# Side-chain swaps in a minibinder against a MerR family regulator

The target was a MerR family transcriptional regulator from the Terrabacteria group, and the sequence used may represent just one domain of the protein.

Target sequence: MGLFNKGEDVPRYVISVAARLVGTTPHKLRAYERAGLISPARTEGNIRLYSDRDIQRLRRINALTQRGVNLAGVKLILEMEEKRGGR

The site was largely helical. It included the target's nonpolar Leu64, Ala72, Leu76, Ile77 and Met80, together with Gly73 and a short loop of Gly68, Val69 and Asn70. Charged residues, among them Arg67, Lys75, Glu79 and Glu81, accompanied this hydrophobic surface.

Starting binder, 82 residues: SPEEAAELRGSAEGFRRSVRRLAERLAPSMSPEEARRIREGSRRPDSESIIRIVAAAGRSPGVNLQSHLRALRESLERLRRQ

Modelled complex:
Amino acid sequence: MGLFNKGEDVPRYVISVAARLVGTTPHKLRAYERAGLISPARTEGNIRLYSDRDIQRLRRINALTQRGVNLAGVKLILEMEEKRGGR
Amino acid sequence: SPEEAAELRGSAEGFRRSVRRLAERLAPSMSPEEARRIREGSRRPDSESIIRIVAAAGRSPGVNLQSHLRALRESLERLRRQ
Repeated sequence: MGLFNKGEDVPRYVISVAARLVGTTPHKLRAYERAGLISPARTEGNIRLYSDRDIQRLRRINALTQRGVNLAGVKLILEMEEKRGGR
Repeated sequence: SPEEAAELRGSAEGFRRSVRRLAERLAPSMSPEEARRIREGSRRPDSESIIRIVAAAGRSPGVNLQSHLRALRESLERLRRQ
């Protein structure tokens, strides 16, 4: 993704910082990953690093869960939103 | 082409039917006001209406959400195959 990668895709935030930026807990971020909703980058030491684009997606996931949508429903909604967006 | 347009319309109708079926499954577990709102939103479902319906499904005991979500996902995939 070199030269064509926007800065928003650069991995930047460890899980504790990402959770704070999203307004949730690291436990929930791990649950979202297990559900296949997010796939953060990993360091060689296997530490998760979230990009700015990951934060935006996590905020959307978290907002949906706060409205009572379970994670299977969140996955459907995100898939629906991605297919309506362009390339 | 006219054939591609007809296929797209058929897939869109299938998706709307799946949303309506979920809404009708949920309606008995709701107040009359909530049921009316969910049914109305299912007639021409936009993103917000679908979010509302799916959220209600997650709160409702006894609703087989997984099979309805699978049907919705399958119909969405057919609609967006182009």

All structures and binding effects described here were predicted from computer models of the interface, and none was measured.

The starting binder met the site through its third and fourth helices. From helix 3, Ile50, Ile51 and Val54 made nonpolar contacts, and Glu48 formed a salt bridge with the target's Arg67. From helix 4, Leu69, Leu72, Leu76 and Arg80 lay against the target, and Arg73 paired with the target's Glu79. Each round applied one or more swaps to the binder and compared the result with the baseline, the best design up to that point.

## Round 1: p.Val54Ile

The predicted effect of p.Val54Ile was to improve binding relative to the starting design. In helix 3 of the binder, Val54 had rested against the target's Gly73, whereas the isoleucine reached the target's Ile77. Isoleucine keeps the branched shape of valine and adds one carbon, which probably gave it a better fit to this nonpolar surface. The variant became the baseline.

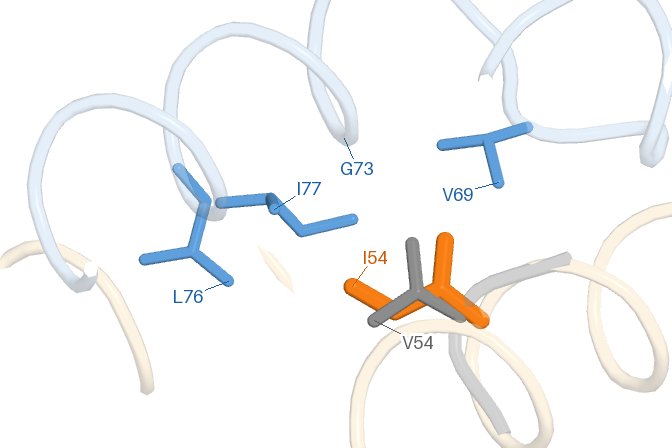
The p.Val54Ile swap near the target's Val69, Gly73, Leu76 and Ile77, with the old side chain gray, the new one orange and target residues blue. Each close-up shows one of several predicted models, with close polar atoms joined by dashes; some don't hold up in repeat predictions, and the text doesn't count them.

## Round 2: p.Ile50Val

When p.Ile50Val was made, predicted recognition of the target improved. Ile50, also in helix 3, had contacted the target's Met80, and the smaller valine touched both Met80 and Ile77. Elsewhere, the binder's Phe15, Ser47 and Leu76 gained contacts with the target's Met80, Glu81 and Lys83, respectively, while its Ala55 lost one with Gly68.

A shorter side chain may have let the helix settle more snugly against the target. The swap was carried forward alongside Ile54.

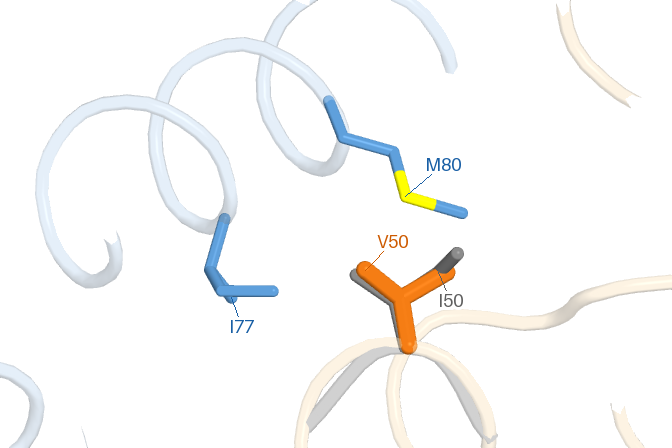
The p.Ile50Val swap beside the target's Ile77 and Met80.

## Round 3: p.Ile51Trp

On evaluation, p.Ile51Trp was predicted to bind far more weakly than the baseline. Ile51 in helix 3 had nestled among the target's Leu64, Arg67 and Ile77, but the tryptophan variant could not be placed reliably on the target. The large, rigid indole ring was probably too much for a space that suited a compact aliphatic group. Ile51 was retained.

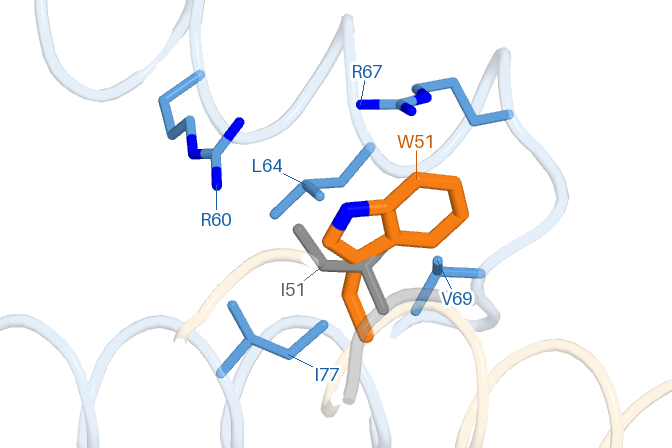
The p.Ile51Trp swap with the target's Arg60, Leu64, Arg67, Val69 and Ile77.

## Round 4: p.Leu65Val/p.Leu69Phe

Together, p.Leu65Val/p.Leu69Phe sharply lowered predicted affinity. Both positions lay in helix 4. Leu65 had grazed the target's Asn70, and valine made no consistent contact. Phe69 kept the leucine's contacts with the target's Ala72 and Gly73 and added Leu76, which the binder's Ile54 also reached. However, the binder lost the contacts of Phe15 with Met80, Ser47 with Glu81 and Val50 with Ile77.

The aromatic ring may have shifted the binder, or valine may have weakened the helix; the two effects could not be separated. Neither swap was kept.

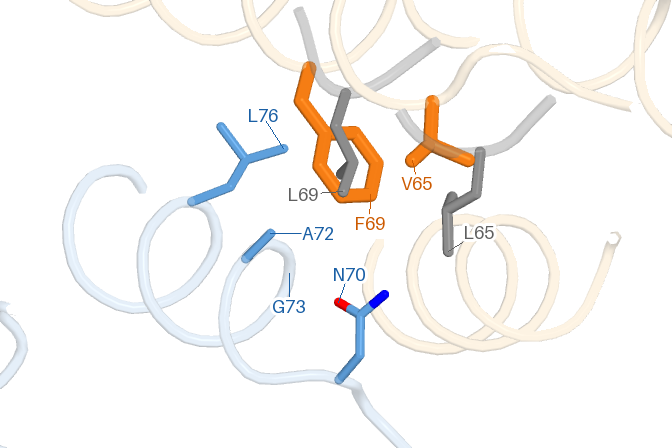
The p.Leu65Val/p.Leu69Phe swaps near the target's Asn70, Ala72, Gly73 and Leu76.

## Round 5: p.Gln66Asn

With p.Gln66Asn engineered in, the target was expected to find the binder an essentially unchanged partner. Glutamine and asparagine at this helix 4 position both made only glancing contact with the target's Asn70. Shortening the side chain while keeping its amide apparently mattered little here, and the baseline stayed as it was.

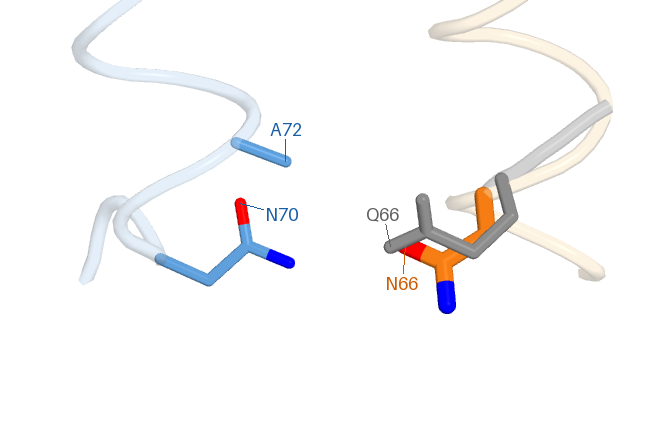
The p.Gln66Asn swap near the target's Asn70 and Ala72.

## Round 6: p.Gln66Val/p.Leu69Ile

With p.Gln66Val/p.Leu69Ile, the binder's modelled hold on the target loosened greatly. Neither new helix 4 residue kept a stable contact, so the light touch on the target's Asn70 and the packing against Ala72 and Gly73 both disappeared. The binder's Ser47 traded the target's Glu81 for a hydrogen bond to Arg84, and its Arg73 and Arg80 picked up Leu76 and Glu79. Meanwhile, binder residues Val50 and Ile51 lost Ile77 and Arg67, respectively.

Valine and isoleucine both branch close to the backbone, which suits a helix less well and may have limited their reach. Either swap could have been responsible, and both were discarded.

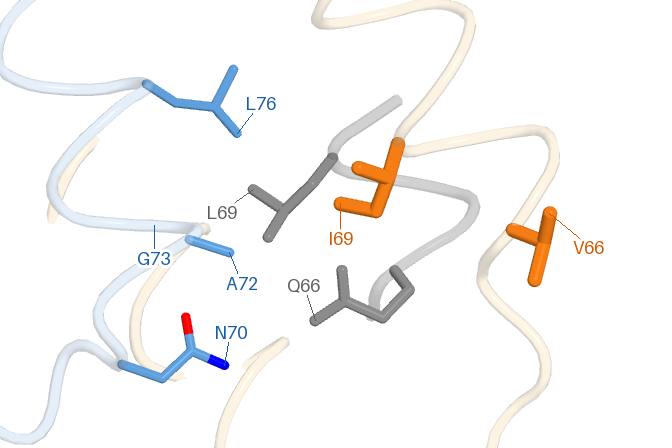
The p.Gln66Val/p.Leu69Ile swaps with the target's Asn70, Ala72, Gly73 and Leu76.

## Round 7: p.Phe15Met

The computed effect of p.Phe15Met was a large reduction in binding. Phe15 reached from helix 1 to the target's Met80, and with methionine in its place no dependable complex emerged. Although also nonpolar, methionine is slimmer and more flexible. The ring may therefore have been needed to support the binder's own helices as well as to cover Met80. Phe15 stayed.

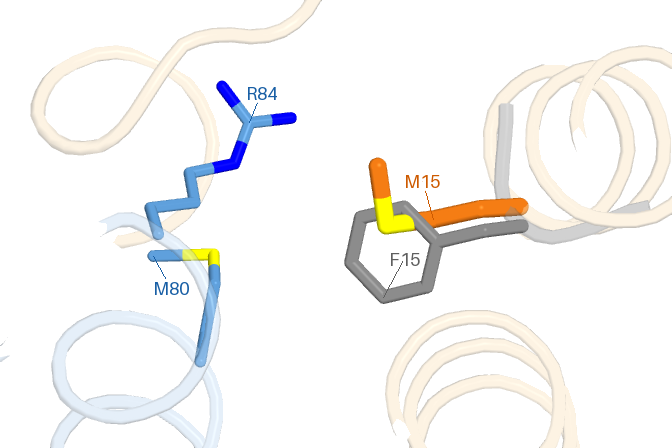
The p.Phe15Met swap near the target's Met80 and Arg84.

## Round 8: p.Asp46Gly/p.Leu72Gln

Once p.Asp46Gly/p.Leu72Gln was introduced, predicted recognition deteriorated severely. Asp46, in the loop before helix 3, had brushed the target's Met80 and Arg84, while Leu72 in helix 4 had leaned on the target's Leu76. The variant's binding orientation was uncertain.

Glutamine put a polar amide into a hydrophobic contact, and glycine may have made the start of helix 3 more flexible. Either could account for the result, and the pair was dropped.

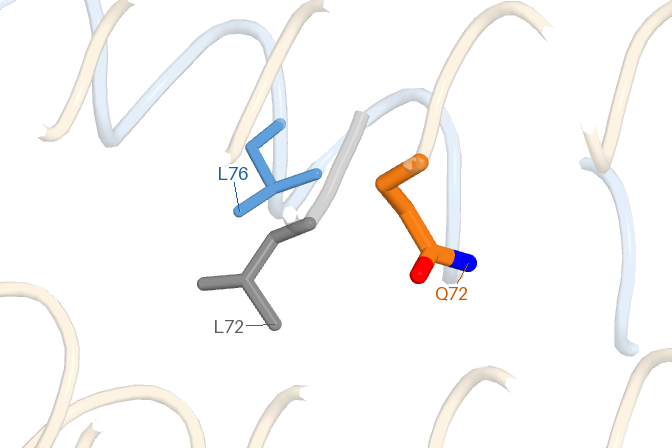
The p.Leu72Gln swap beside the target's Leu76.

## Round 9: p.Ser31Pro

The p.Ser31Pro variant was evaluated and predicted to bind about as strongly as the baseline. Position 31 lay in a binder loop, where neither residue engaged the target. Proline restricts the backbone, but this loop seemed to tolerate it without benefit. The swap was not adopted.

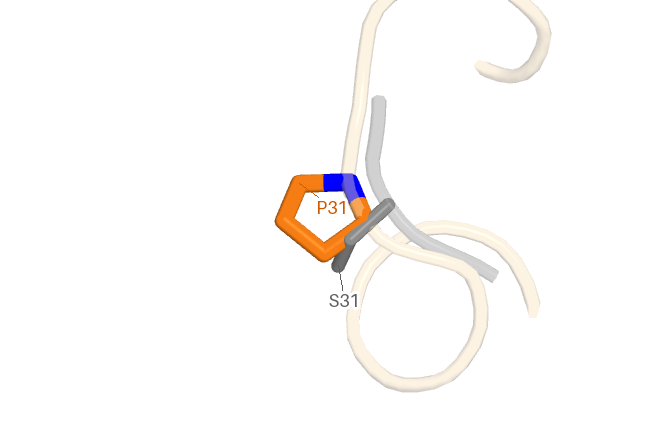
The p.Ser31Pro swap, with no target residue near enough to be drawn.

## Round 10: p.Ala55Asp

The p.Ala55Asp swap lowered expected affinity substantially. Ala55 in helix 3 had sat in marginal contact with the target's Arg67, Gly68 and Val69, and the aspartate variant had no convincing docked arrangement. Although the nearby arginine might seem a natural partner, a carboxylate beside the target's loop probably lacked room or access to water. Ala55 was retained.

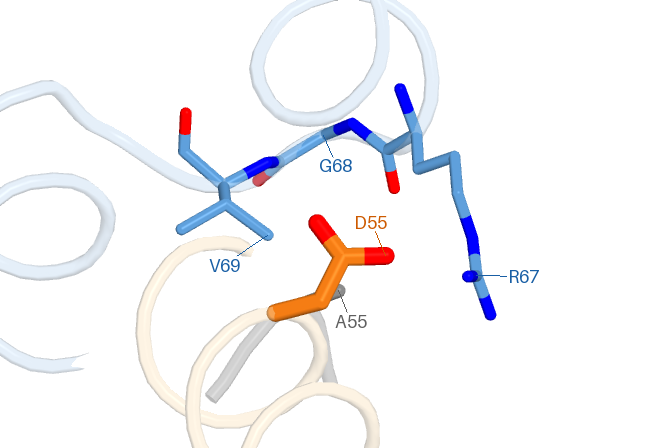
The p.Ala55Asp variant laid onto the earlier design's pose, with the target's Arg67, Gly68 and Val69.

## Round 11: p.Leu65Glu

Engineering in p.Leu65Glu gave the target a much looser predicted partner. The helix 4 leucine had only skimmed the target's Asn70, whereas glutamate formed a hydrogen bond with it, and the binder's Ile54 gained Leu76. At the same time, the binder lost the contacts of Ser47 with Glu81, Val50 with Ile77 and Leu69 with Gly73.

The new hydrogen bond apparently did not repay the disturbed packing. Leucine may have helped position helix 4, which would also fit round 4. The baseline was unchanged.

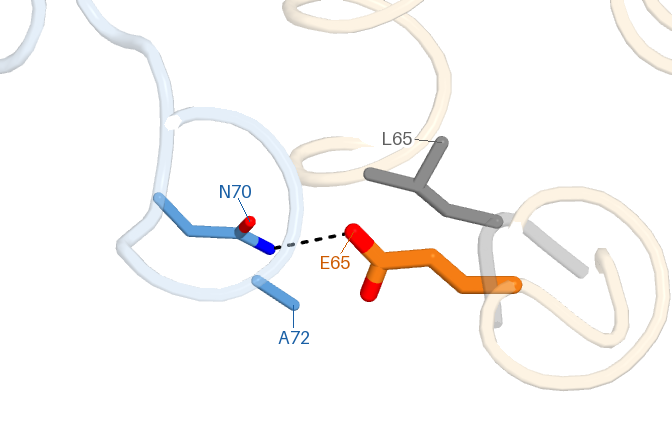
The p.Leu65Glu swap near the target's Asn70 and Ala72.

## Round 12: p.Gly10Ala/p.Glu77Arg

With p.Gly10Ala/p.Glu77Arg, the predicted hold on the target tightened. Position 10 in helix 1 made no lasting target contact before or after. In helix 4, Glu77 had lightly touched the target's Lys83, and arginine gave up that contact. The binder's Arg73 gained a contact with the target's Leu76.

These small changes did not clearly explain the improvement. Alanine favors helices more than glycine does and may have steadied the fold, but neither swap was tested alone. Both entered the baseline.

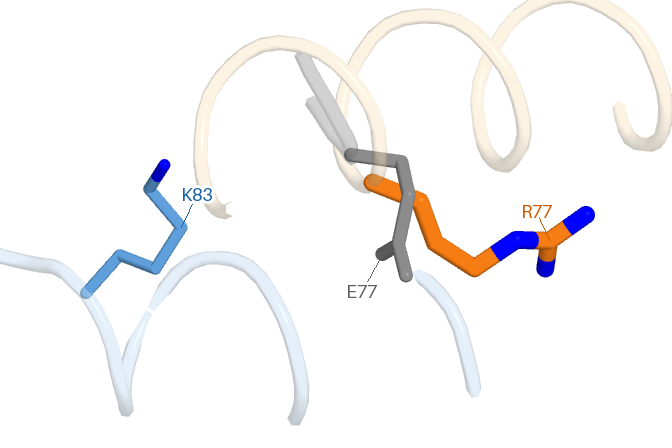
The p.Glu77Arg swap near the target's Lys83.

## Round 13: p.Leu26Ala/p.Gln66Asn

Relative to the baseline, p.Leu26Ala/p.Gln66Asn improved computed binding. Position 26 in helix 1 stayed out of the interface with either side chain. In this baseline Gln66 had no persistent target contact, whereas Asn66 formed a hydrogen bond to the target's Asn70. The binder's Ile54 also gained the target's Val69.

Amides can both donate and accept hydrogen bonds, making the two asparagines plausible partners. However, p.Gln66Asn alone had been neutral in round 5, so the gain may have depended on Ala26 or on the round 12 swaps. Both new swaps were carried forward.

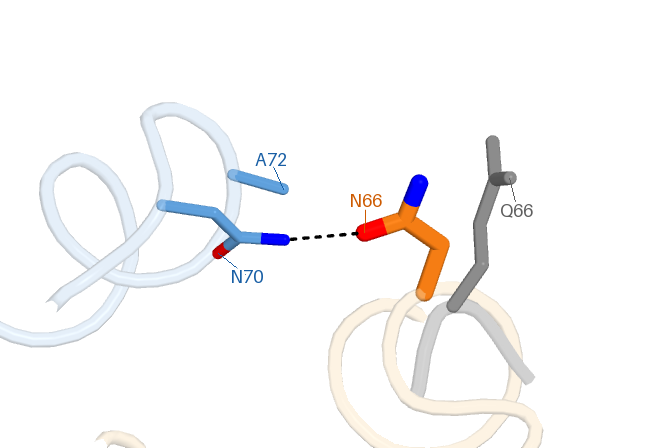
The p.Gln66Asn swap with the target's Asn70 and Ala72.

## Round 14: p.Leu69Asn/p.Arg73Met

When p.Leu69Asn/p.Arg73Met was made, modelled recognition deteriorated markedly. In helix 4, Leu69 had covered the target's Ala72 and Gly73. Arg73 had lain along the target's Lys75 and Leu76 and formed a salt bridge with Glu79, despite the like charge on Lys75. The variant gave no trustworthy binding geometry.

Methionine removed that possible repulsion but also the salt bridge, while asparagine brought a polar group to a nonpolar patch. Their separate costs were unknown, and neither was kept.

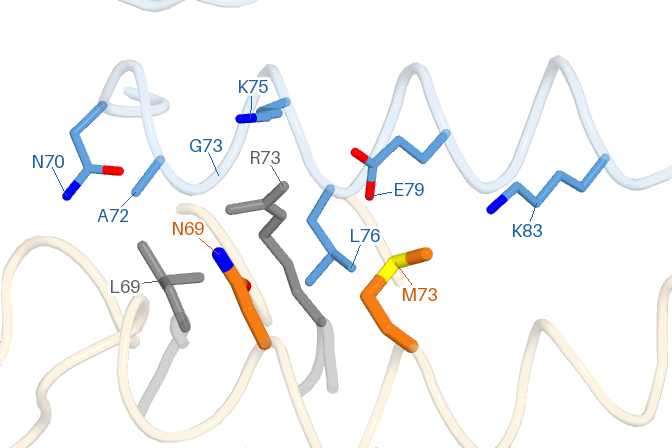
The p.Leu69Asn/p.Arg73Met swaps with the target's Asn70, Ala72, Gly73, Lys75, Leu76, Glu79 and Lys83.

## Round 15: p.Asp46Tyr/p.Leu72Val

Evaluation of p.Asp46Tyr/p.Leu72Val predicted far weaker binding than the baseline. The binder's loop residue Asp46 had just reached the target's Met80, and Leu72 had contacted the target's Leu76. The variant's position on the target was unresolved. Valine may have been too short, or tyrosine too bulky. As in round 8, these positions changed together, leaving the cause open. The baseline stood.

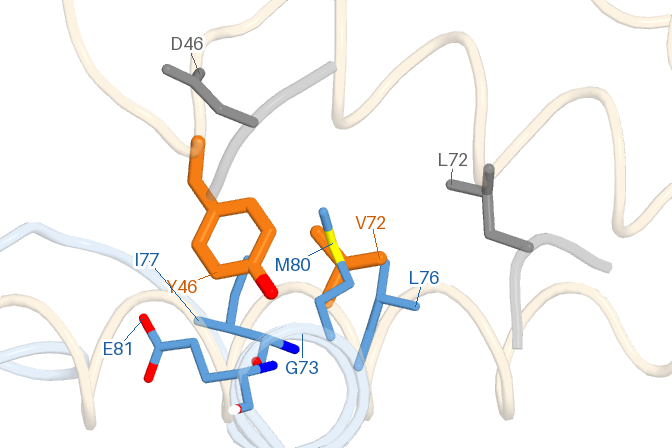
The p.Asp46Tyr/p.Leu72Val variant laid onto the earlier design's pose, with the target's Gly73, Leu76, Ile77, Met80 and Glu81.

## Round 16: p.Ser47Ala/p.Leu72Phe

The p.Ser47Ala/p.Leu72Phe pair caused a steep fall in predicted affinity. Ser47 in helix 3 had rested against the target's Glu81, and Leu72 against the target's Leu76, but the variant could not be docked with confidence. Alanine removed a hydroxyl beside an acidic residue, and phenylalanine may have crowded the leucine contact.

Polar, smaller and larger replacements for Leu72 had all fared poorly, suggesting a need for leucine's shape, although each came with another swap. This pair was also discarded.

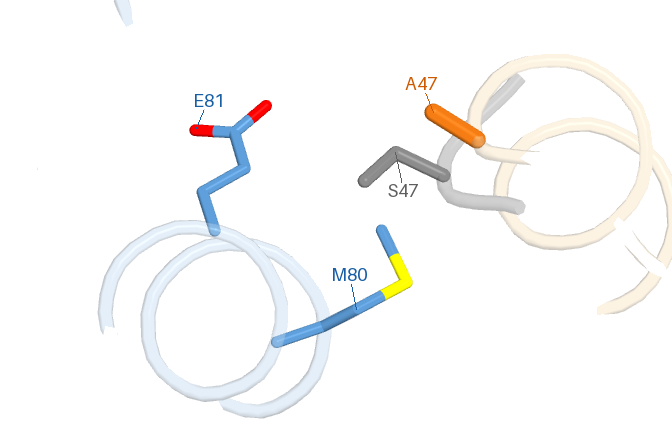
The p.Ser47Ala swap near the target's Met80 and Glu81.

## The resulting design

The best design came from round 13 and carried p.Gly10Ala/p.Leu26Ala/p.Ile50Val/p.Val54Ile/p.Gln66Asn/p.Glu77Arg. It was predicted to bind far better than the starting design, and its interface was modelled with confidence.

Final sequence: SPEEAAELRASAEGFRRSVRRLAERAAPSMSPEEARRIREGSRRPDSESVIRIIAAAGRSPGVNLNSHLRALRESLRRLRRQ

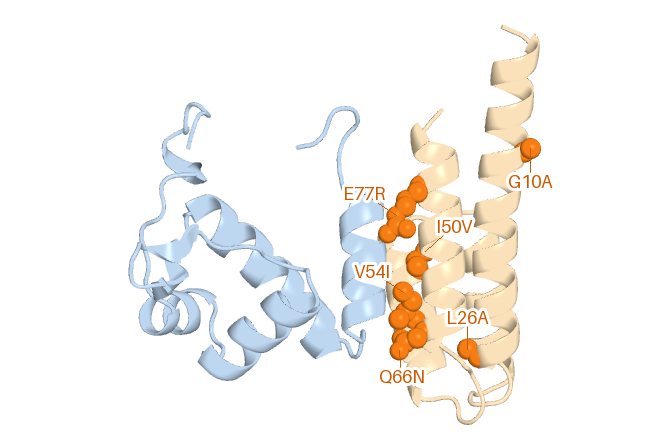
The whole final complex, with the target pale blue, the binder pale orange and side chains that differ from the start as orange spheres.

## What the predictions favored against this target

The predictions favored closely fitted nonpolar side chains over the target's Leu64, Gly73, Leu76, Ile77 and Met80. Binder helix 3 did best with valine at 50 and isoleucine at 51 and 54, all touching the target's Ile77, and with a small alanine at 55. Aromatic Phe15 was preferred beside the target's Met80. In helix 4, the favored design kept leucines at 65, 69, 72 and 76, although the evidence for 69 and 72 came from paired swaps and 76 was never varied.

Polar groups completed the modelled interface. The binder's Glu48 and Arg73 formed salt bridges with the target's Arg67 and Glu79, its Asn66 hydrogen-bonded to Asn70, and its Arg80 to the backbone of Glu79 and Met80. Its Ser47 lay against Glu81. These were features of the best model whose individual benefits were not established.

The predictions argued against tryptophan at binder position 51, methionine at 15 and acidic residues at 55 or 65. Less directly, they disfavored replacing Leu69 or Leu72, or gaining a local contact at the expense of packing across the site.